# Swapping side chains on a minibinder for an M23 peptidase domain

The target is a peptidase M23 domain-containing protein from Campylobacterales, and the sequence used here may be just one of its domains.

Target sequence: MAPLEDFVVKRKFGNYIDPIYKIKIFNESVILSSNVPNAKVQNVLDGKVIYAKDTAVLEKVVIVENSYGIHTIYAHLSKIAPTIKVGEKIRKGYVIGRVEQDLTFEVTQKNYHIDPLELITVK

The site is a set of strands and adjoining loops, mixing greasy side chains such as Ile50, Tyr51 and Leu58 with charged ones such as Glu28 and Glu106. Facing it is an 84-residue helical minibinder that makes most of its contacts through its first helix.

Starting binder: SEEEEERIEREKIIGAILARLVFDKLIELRKQAAKGESPALSFVNEETVNEKIEKVKSIMRKISKATTLREVLAIKDELDALMQ

In silico complex, binder last:
């Protein structure tokens, strides 16, 4: 399941050579660009909300603790849904919030970064 | 206690995730400032951005070494301040 219904991948996970500085960069997250403005962001795995705050630097961020030591991170949100609270268990498909266009999406498992597209390629 | 240890671990995981997201954002802001593509973001000049980058790197090192709830919460406060 993908966190957005209709999107393109703006920034891919993994190794990248910066064309300006000619250095290797490792992207630990993806940026998904919604084709629909103010799109809903959906929870991709059953889990528990362990962080949900508005920050100036990252804007609104939600972190979900999932099974098997997996954590899913939704950043650059324009809104966090009012029903999202730390400690709440949420199912796959539950609306977390909204983005204006771009979603920063990250997946970790036991301190390892996972390509988020591997998690959501089934659709 | 087991409850305190679980809270320490959870807070360390959250802190590590947030610190790295802040680091990545600061690197992006520095690149934008160097190109002049985001004048509104230039209020964080390259020297100020570099100082914030060093602070978040220090925070990441402190998180990895923290063993008590008091330590973790103090680091969380440092990170929260940086994110404002």
């Amino acid at each position: 399941m993908a966190p957005l219904e209709d999107f393109v991948v703006k920034r891919k996970f993994g190794n990248y050579i910066d064309p300006i500085y000619k250095i290797k960069i490792f992207n630990e997250s993806v940026i998904l660009s919604s084709n629909v403005p103010n799109a809903k962001v959906q929870n991709v795995l059953d889990g528990k909300v362990i962080y949900a705050k508005d920050t100036a630097v990252l804007e609104k961020v939600v972190i979900v603790e999932n099974s098997y030591g997996i954590h899913t991170i939704y950043a650059h949100l324009s809104k966090i849904a009012p029903t999202i609270k730390v400690g709440e268990k949420i199912r796959k498909g539950y609306v977390i919030g909204r983005v204006e266009q771009d979603l920063t999406f990250e997946v970790t498992q036991k301190n390892y970064h996972i390509d988020p597209l591997e998690l959501i390629t089934v659709k | 206690s087991e409850e305190e240890e679980e809270r320490i671990e959870r807070e360390k995981i959250i802190g590590a995730i947030l610190a790295r997201l802040v680091f990545d954002k600061l690197i992006e802001l520095r690149k934008q400032a160097a190109k002049g593509e985001s004048p509104a973001l230039s209020f964080v000049n390259e020297e100020t951005v570099n100082e914030k980058i060093e602070k978040v790197k220090s925070i990441m090192r402190k998180i990895s070494k923290a063993t008590t709830l008091r330590e973790v919460l103090a680091i969380k406060d440092e990170l929260d301040a940086l994110m404002q």

Every structure and outcome here is computed, and none has been measured in a lab. Each step is compared with the baseline, the best design so far. Swaps are always in the binder, and the residues they touch are the target's.

## Step 1: Leu18 to Gln, Lys31 to Gln

Leu18 rests against the target's Tyr51 and Ile63, while Lys31 forms a salt bridge with Asp18 and leans on Tyr21.

Predicted affinity decreases sharply. Gln18 hydrogen-bonds to Tyr51 but leaves Ile63, and Gln31 only grazes Asp18. Putting an amide on a greasy patch may be costly, though either swap could be responsible.

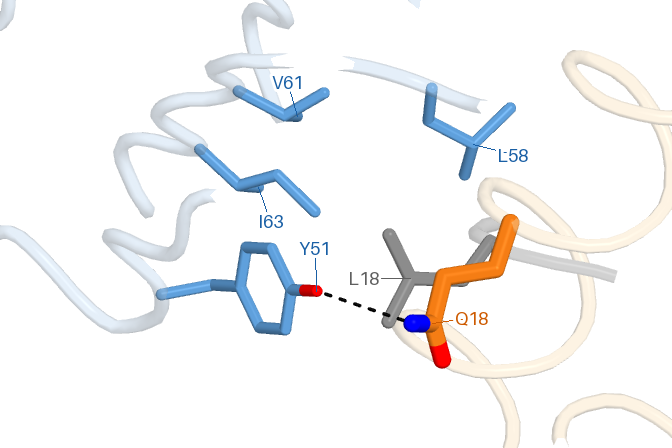
Leu18 to Gln near the target's Tyr51, Leu58, Val61 and Ile63, with the old side chain gray, the new one orange and target residues blue. Dashes in these pictures mark polar contacts in a single prediction; some don't hold up in repeat predictions, and the text doesn't count them.

## Step 2: Asp24 to His, Lys31 to Asn, Lys35 to Arg

Asp24 sits near the target's Glu28, acid beside acid. Lys31 touches Asp18 and Tyr21, and Lys35 lies against Ile20.

The modelled interaction gets stronger, and all three swaps enter the baseline. His24 hydrogen-bonds to Glu28 and the backbone of Phe26. Asn31 contacts Ile20 and Tyr21, and Arg35 stays on Ile20. The binder's Arg30 and Ala34 also gain contacts on that loop, although its Arg20 loses a salt bridge and a hydrogen bond. Trading repulsion for hydrogen bonds plausibly helps, but no swap is tested alone.

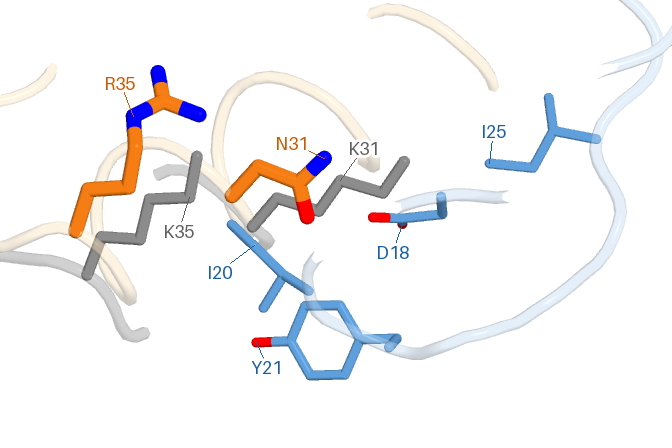
Lys31 to Asn and Lys35 to Arg beside the target's Asp18, Ile20, Tyr21 and Ile25.

## Step 3: Val22 to Ser, Phe23 to Tyr, Gln84 to Asn

Val22 meets the target's Val57 and Leu58. Phe23 has no stable partner, and Gln84 brushes Ala56.

This design scores far below the baseline. Ser22 hardly reaches Leu58 and Tyr23 finds no partner, while Asn84 hydrogen-bonds to the backbone of Ala56. Serine is probably too small and polar for this hydrophobic loop.

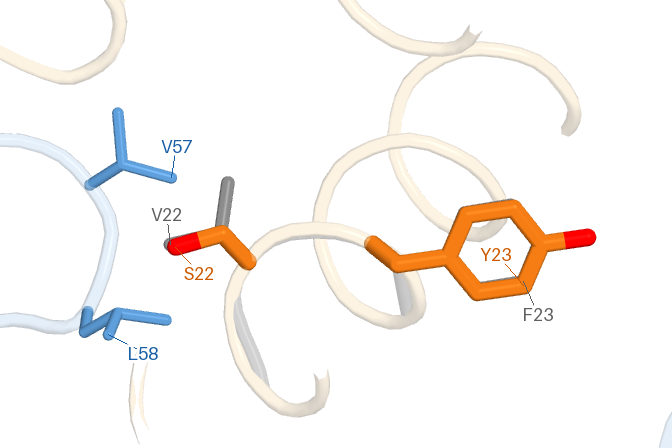
Val22 to Ser and Phe23 to Tyr, with the target's Val57 and Leu58.

## Step 4: Leu18 to Ile, Ala34 to Glu, Phe43 to Tyr

Leu18 lies on the target's Tyr51, and Ala34 on Ile20 and Tyr21. Phe43 makes no lasting contact.

The predicted effect is negative. Ile18 touches Tyr51 and Ile63, and Tyr43 reaches Val57, but Glu34 loses its partners and the binder's Arg30 and Asn31 shed contacts too. A charge may sit poorly against the Ile20 loop.

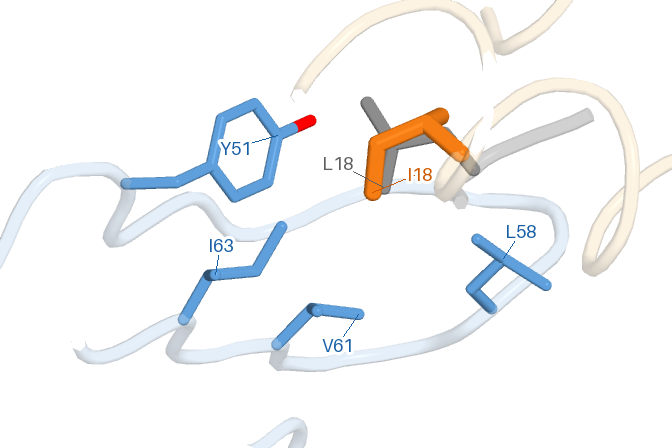
Leu18 to Ile among the target's Tyr51, Leu58, Val61 and Ile63.

## Step 5: Ile13 to Phe, Val22 to Ala, Ala34 to Asn

Ile13 touches the target's His71, Val22 covers Val57 and Leu58, and Ala34 nestles against Ile20 and Tyr21.

The modelled interaction gets much weaker. Phe13 keeps His71, but Ala22 only skims its partners, and Asn34 exchanges its packing for a hydrogen bond to Tyr21. Thinner nonpolar contact at two places is a likely cause.

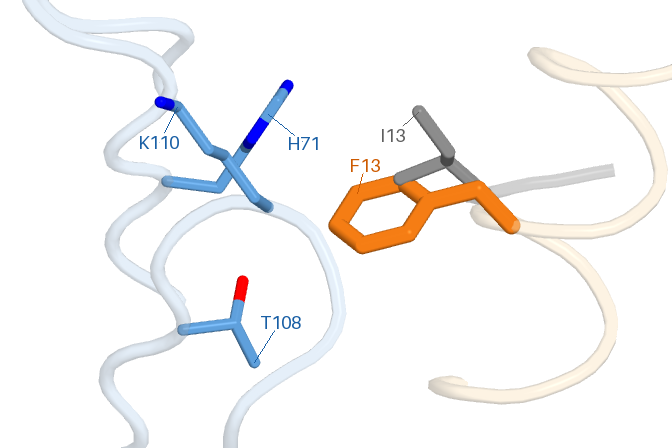
Ile13 to Phe near the target's His71, Thr108 and Lys110.

## Step 6: Arg10 to Tyr, Leu21 to Trp, Phe43 to Met

Leu21 sits against the target's Leu58. Neither Arg10 nor Phe43 has a consistent partner in this baseline.

Predicted affinity decreases by a wide margin. Tyr10 hydrogen-bonds to Lys48 and Glu65, Trp21 spreads across Leu58, Ile73, Ala75, Thr104 and Glu106, and Met43 stays free. Further along the helix, however, the binder's His24, Arg30 and Asn31 lose contacts. The added bulk may lever that stretch away.

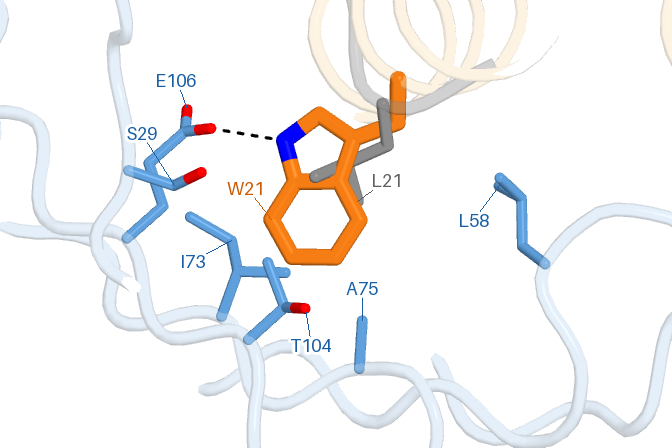
Leu21 to Trp amid the target's Ser29, Leu58, Ile73, Ala75, Thr104 and Glu106.

## Step 7: Val22 to Ser, Met60 to Gln

Val22 contacts the target's Val57 and Leu58, whereas Met60, in the second helix, has no regular contact.

The predicted effect is strongly negative. The binder shifts position, and neither new residue holds on to the target. Serine at 22 again accompanies a large loss, suggesting that valine helps seat the helix.

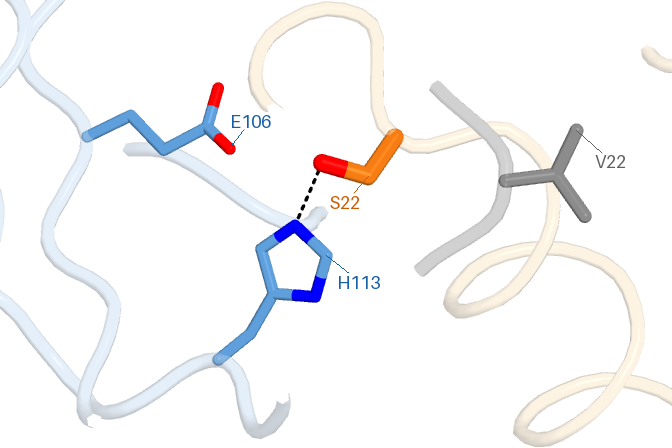
Val22 to Ser, with the old binder laid onto the new pose and the target's Glu106 and His113 drawn.

## Step 8: Ile14 to Glu, Leu18 to Pro

Ile14 lies across the target's Ile50 and Tyr51, and Leu18 shares Tyr51.

The pair scores well below the baseline, a large drop. Glu14 keeps only Ile50, while Pro18 still touches Tyr51. Both are plausible culprits, since glutamate brings charge to a nonpolar surface and proline disrupts a helix's backbone hydrogen bonds.

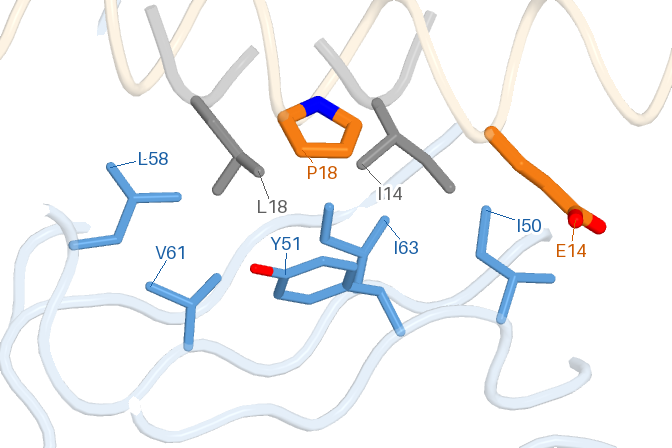
Ile14 to Glu and Leu18 to Pro by the target's Ile50, Tyr51, Leu58, Val61 and Ile63.

## Step 9: Ile13 to Thr, Ala16 to Gly

Ile13 leans on the target's His71, and Ala16 has no steady partner.

Predicted affinity is about the same, so the baseline stays. Thr13 still reaches His71 and Gly16 remains free. Apparently this contact can be made by a smaller, more polar side chain.

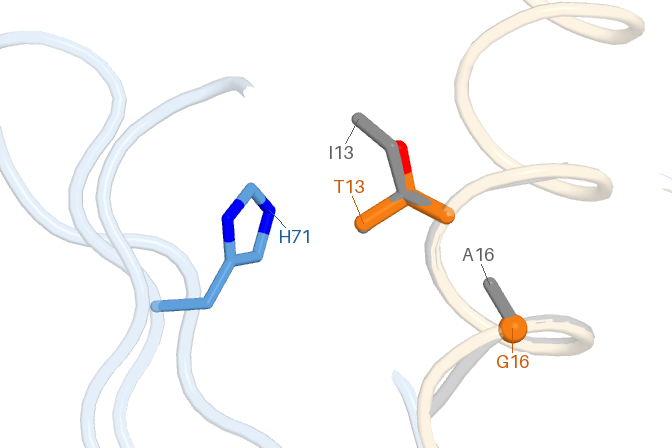
Ile13 to Thr and Ala16 to Gly, with the target's His71.

## Step 10: Ile13 to Thr, Gln84 to Asn

Ile13 meets the target's His71, while Gln84, at the binder's tip, grazes Ala56.

The predicted effect is neutral, and neither swap is kept. Thr13 holds His71, and Asn84 hydrogen-bonds to the backbone of Ala56 without evident benefit. Asn84 is therefore unlikely to explain the loss in step 3.

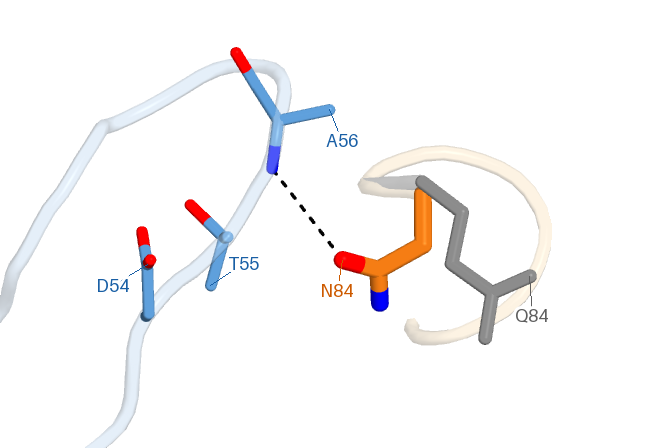
Gln84 to Asn beside the target's Asp54, Thr55 and Ala56.

## Step 11: Glu11 to Arg, Ile17 to Ala

Glu11 has no stable contact, and Ile17 presses against the target's Ile63 and Ile73.

Predicted affinity increases, and both swaps join the baseline. Ala17 touches only Ile73, and Arg11 has no partner. Elsewhere, the binder's Arg10 forms a salt bridge with Glu65 and its Leu21 reaches Ala75, while its Val22 loses Val57. A smaller residue may let the helix settle closer, though the charge reversal could also contribute.

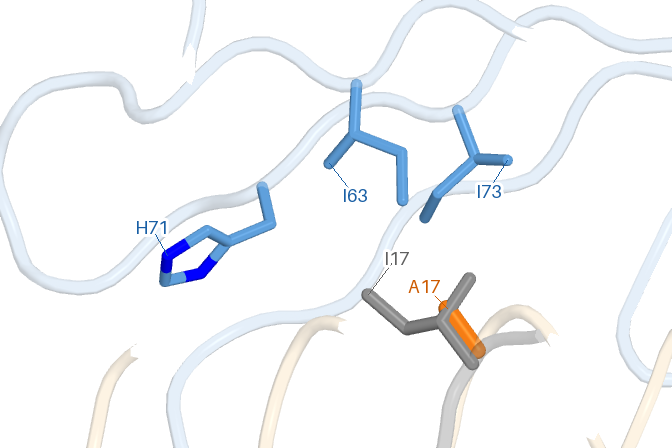
Ile17 to Ala facing the target's Ile63, His71 and Ile73.

## Step 12: Ile13 to Val, Ile14 to Met, Met83 to Ser

Ile13 touches the target's His71, and Ile14 covers Ile50 and Tyr51. Met83, in the third helix, rests on Thr55 and makes backbone hydrogen bonds with Ala56 and Val57.

The modelled interaction gets weaker. Val13 keeps His71 and Met14 adds Ile63, but Ser83 retains only a faint touch on Ala56 and Val57. Losing that second foothold seems the likeliest explanation.

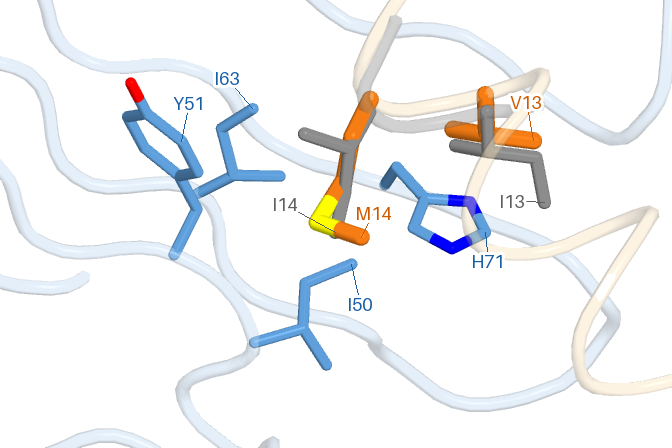
Ile13 to Val and Ile14 to Met near the target's Ile50, Tyr51, Ile63 and His71.

## Step 13: Gly15 to Ala, Ser42 to Pro, Val56 to Ala

None of these residues makes a lasting contact with the target.

The design scores level with the baseline, which stands. The replacements find no partners either, and the binder's Val22 regains Val57 to no clear effect.

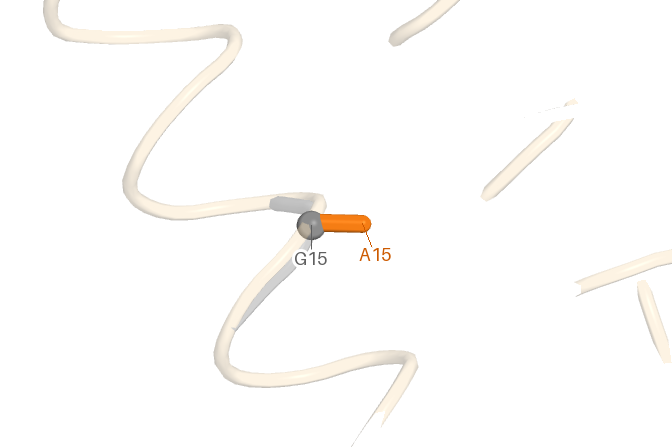
Gly15 to Ala, with no target residue close enough to draw.

## Step 14: Ile13 to Asn, Val22 to Tyr, Ala34 to Ser

Ile13 contacts the target's His71, Val22 contacts Leu58, and Ala34 sits on Ile20 and Tyr21.

Here the predicted effect is negative. Asn13 keeps His71, Tyr22 moves to Val57, and Ser34 loses Tyr21. The binder's Met83 also gives up its backbone hydrogen bonds, perhaps because tyrosine crowds the loop they share.

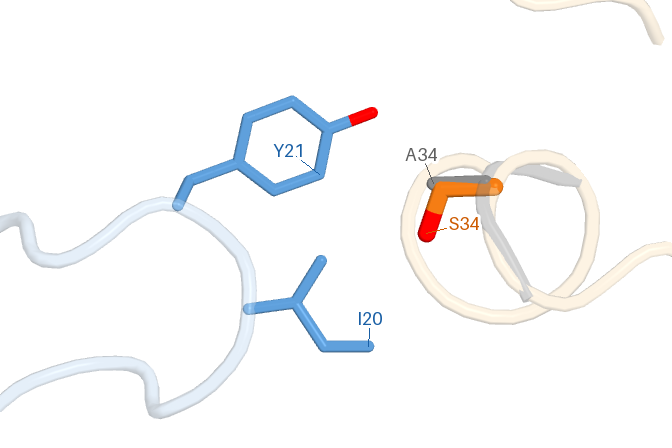
Ala34 to Ser against the target's Ile20 and Tyr21.

## Step 15: Leu18 to Trp, Leu21 to Tyr

Leu18 lies against the target's Tyr51, and Leu21 against Leu58 and Ala75.

Predicted affinity decreases steeply. The binder can no longer be placed reliably, so its new contacts are unknown. Two large rings may simply not fit where the leucines did.

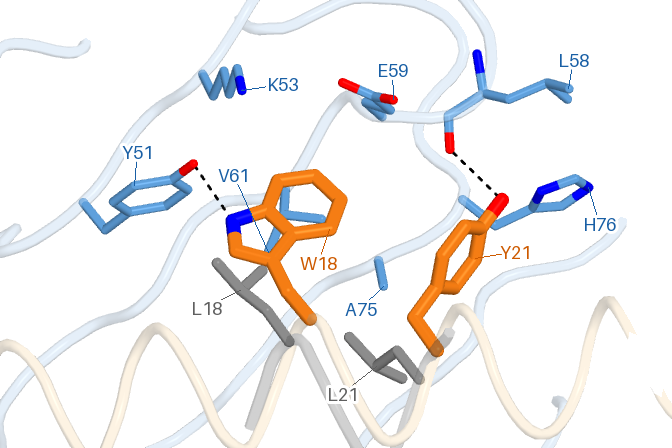
Leu18 to Trp and Leu21 to Tyr, with the target's Tyr51, Lys53, Leu58, Glu59, Val61, Ala75 and His76.

## Step 16: Arg10 to Gln, Ile63 to Val

Arg10 touches the target's Ile50 and pairs with Glu65, but also lies near the like-charged Lys48. The binder's Ile63 has no steady partner.

The modelled interaction is essentially unchanged, and the baseline holds. Gln10 keeps only Ile50, and the new valine stays free. Losing the attraction and the repulsion together may roughly cancel out.

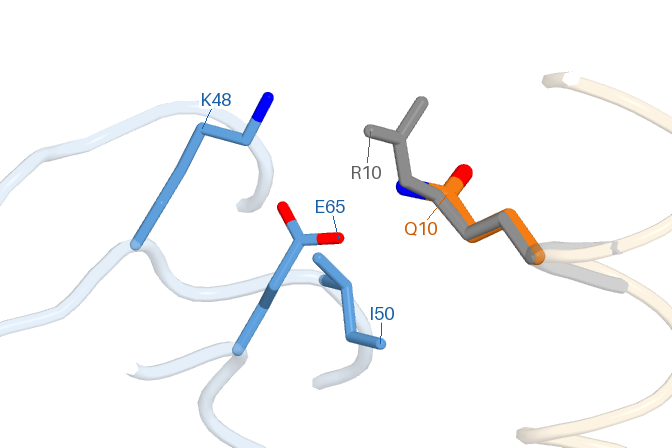
Arg10 to Gln beside the target's Lys48, Ile50 and Glu65.

## Step 17: Arg10 to Tyr, Arg30 to Ser, Ala34 to Met

Arg10 sits among the target's Lys48, Ile50 and Glu65. Arg30 leans on Tyr21, and Ala34 on Ile20 and Tyr21.

This combination scores far below the baseline. Tyr10 keeps Ile50, and Ser30 hydrogen-bonds to Tyr21. Met34 touches only Ile20, which the binder's Arg35 now loses. Crowding at that loop is possible, but the contacts do not clearly explain so large a drop.

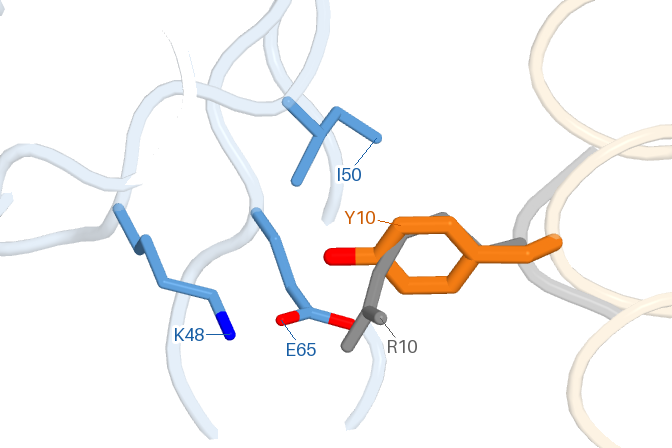
Arg10 to Tyr near the target's Lys48, Ile50 and Glu65.

## The best design

The best design comes from step 11 and carries Glu11 to Arg, Ile17 to Ala, Asp24 to His, Lys31 to Asn and Lys35 to Arg. It scores far above the start, with a confidently predicted interface.

Final binder: SEEEEERIERRKIIGAALARLVFHKLIELRNQAARGESPALSFVNEETVNEKIEKVKSIMRKISKATTLREVLAIKDELDALMQ

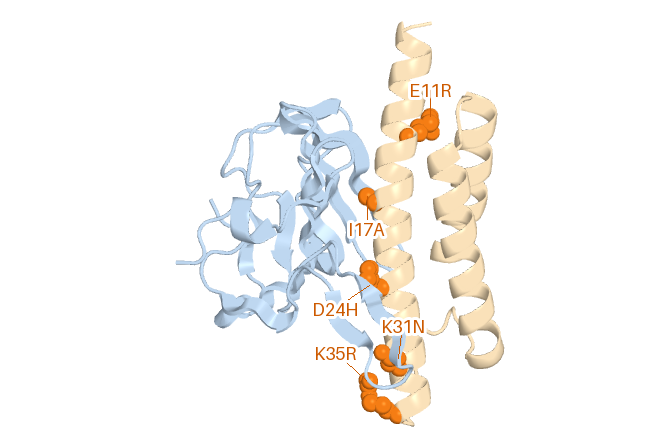
The whole final complex, with the target pale blue, the binder pale orange and side chains that differ from the start as orange spheres.

## What this target wants

The predictions favor a long helix with modestly sized nonpolar side chains: Ile14 and Leu18 on the target's Ile50 and Tyr51, Ala17 on Ile73, and Leu21 and Val22 on Leu58. They also favor a small Ala34 against the target's Ile20 and Tyr21, and Met83 at the Thr55 loop.

At the acidic patch, the favored design pairs Arg20 with the target's Glu106 and offers Glu28 a hydrogen-bonding His24 in place of an acid. The binder's edge is more forgiving, accepting glutamine at 10 and threonine at 13.

The predictions argue against large rings at binder positions 10, 18, 21 and 22, polar residues at 14, 18 and 22, proline at 18, shrinking 22 or 83, and anything larger than alanine at 34. Because swaps always came in groups, each of these preferences is an inference.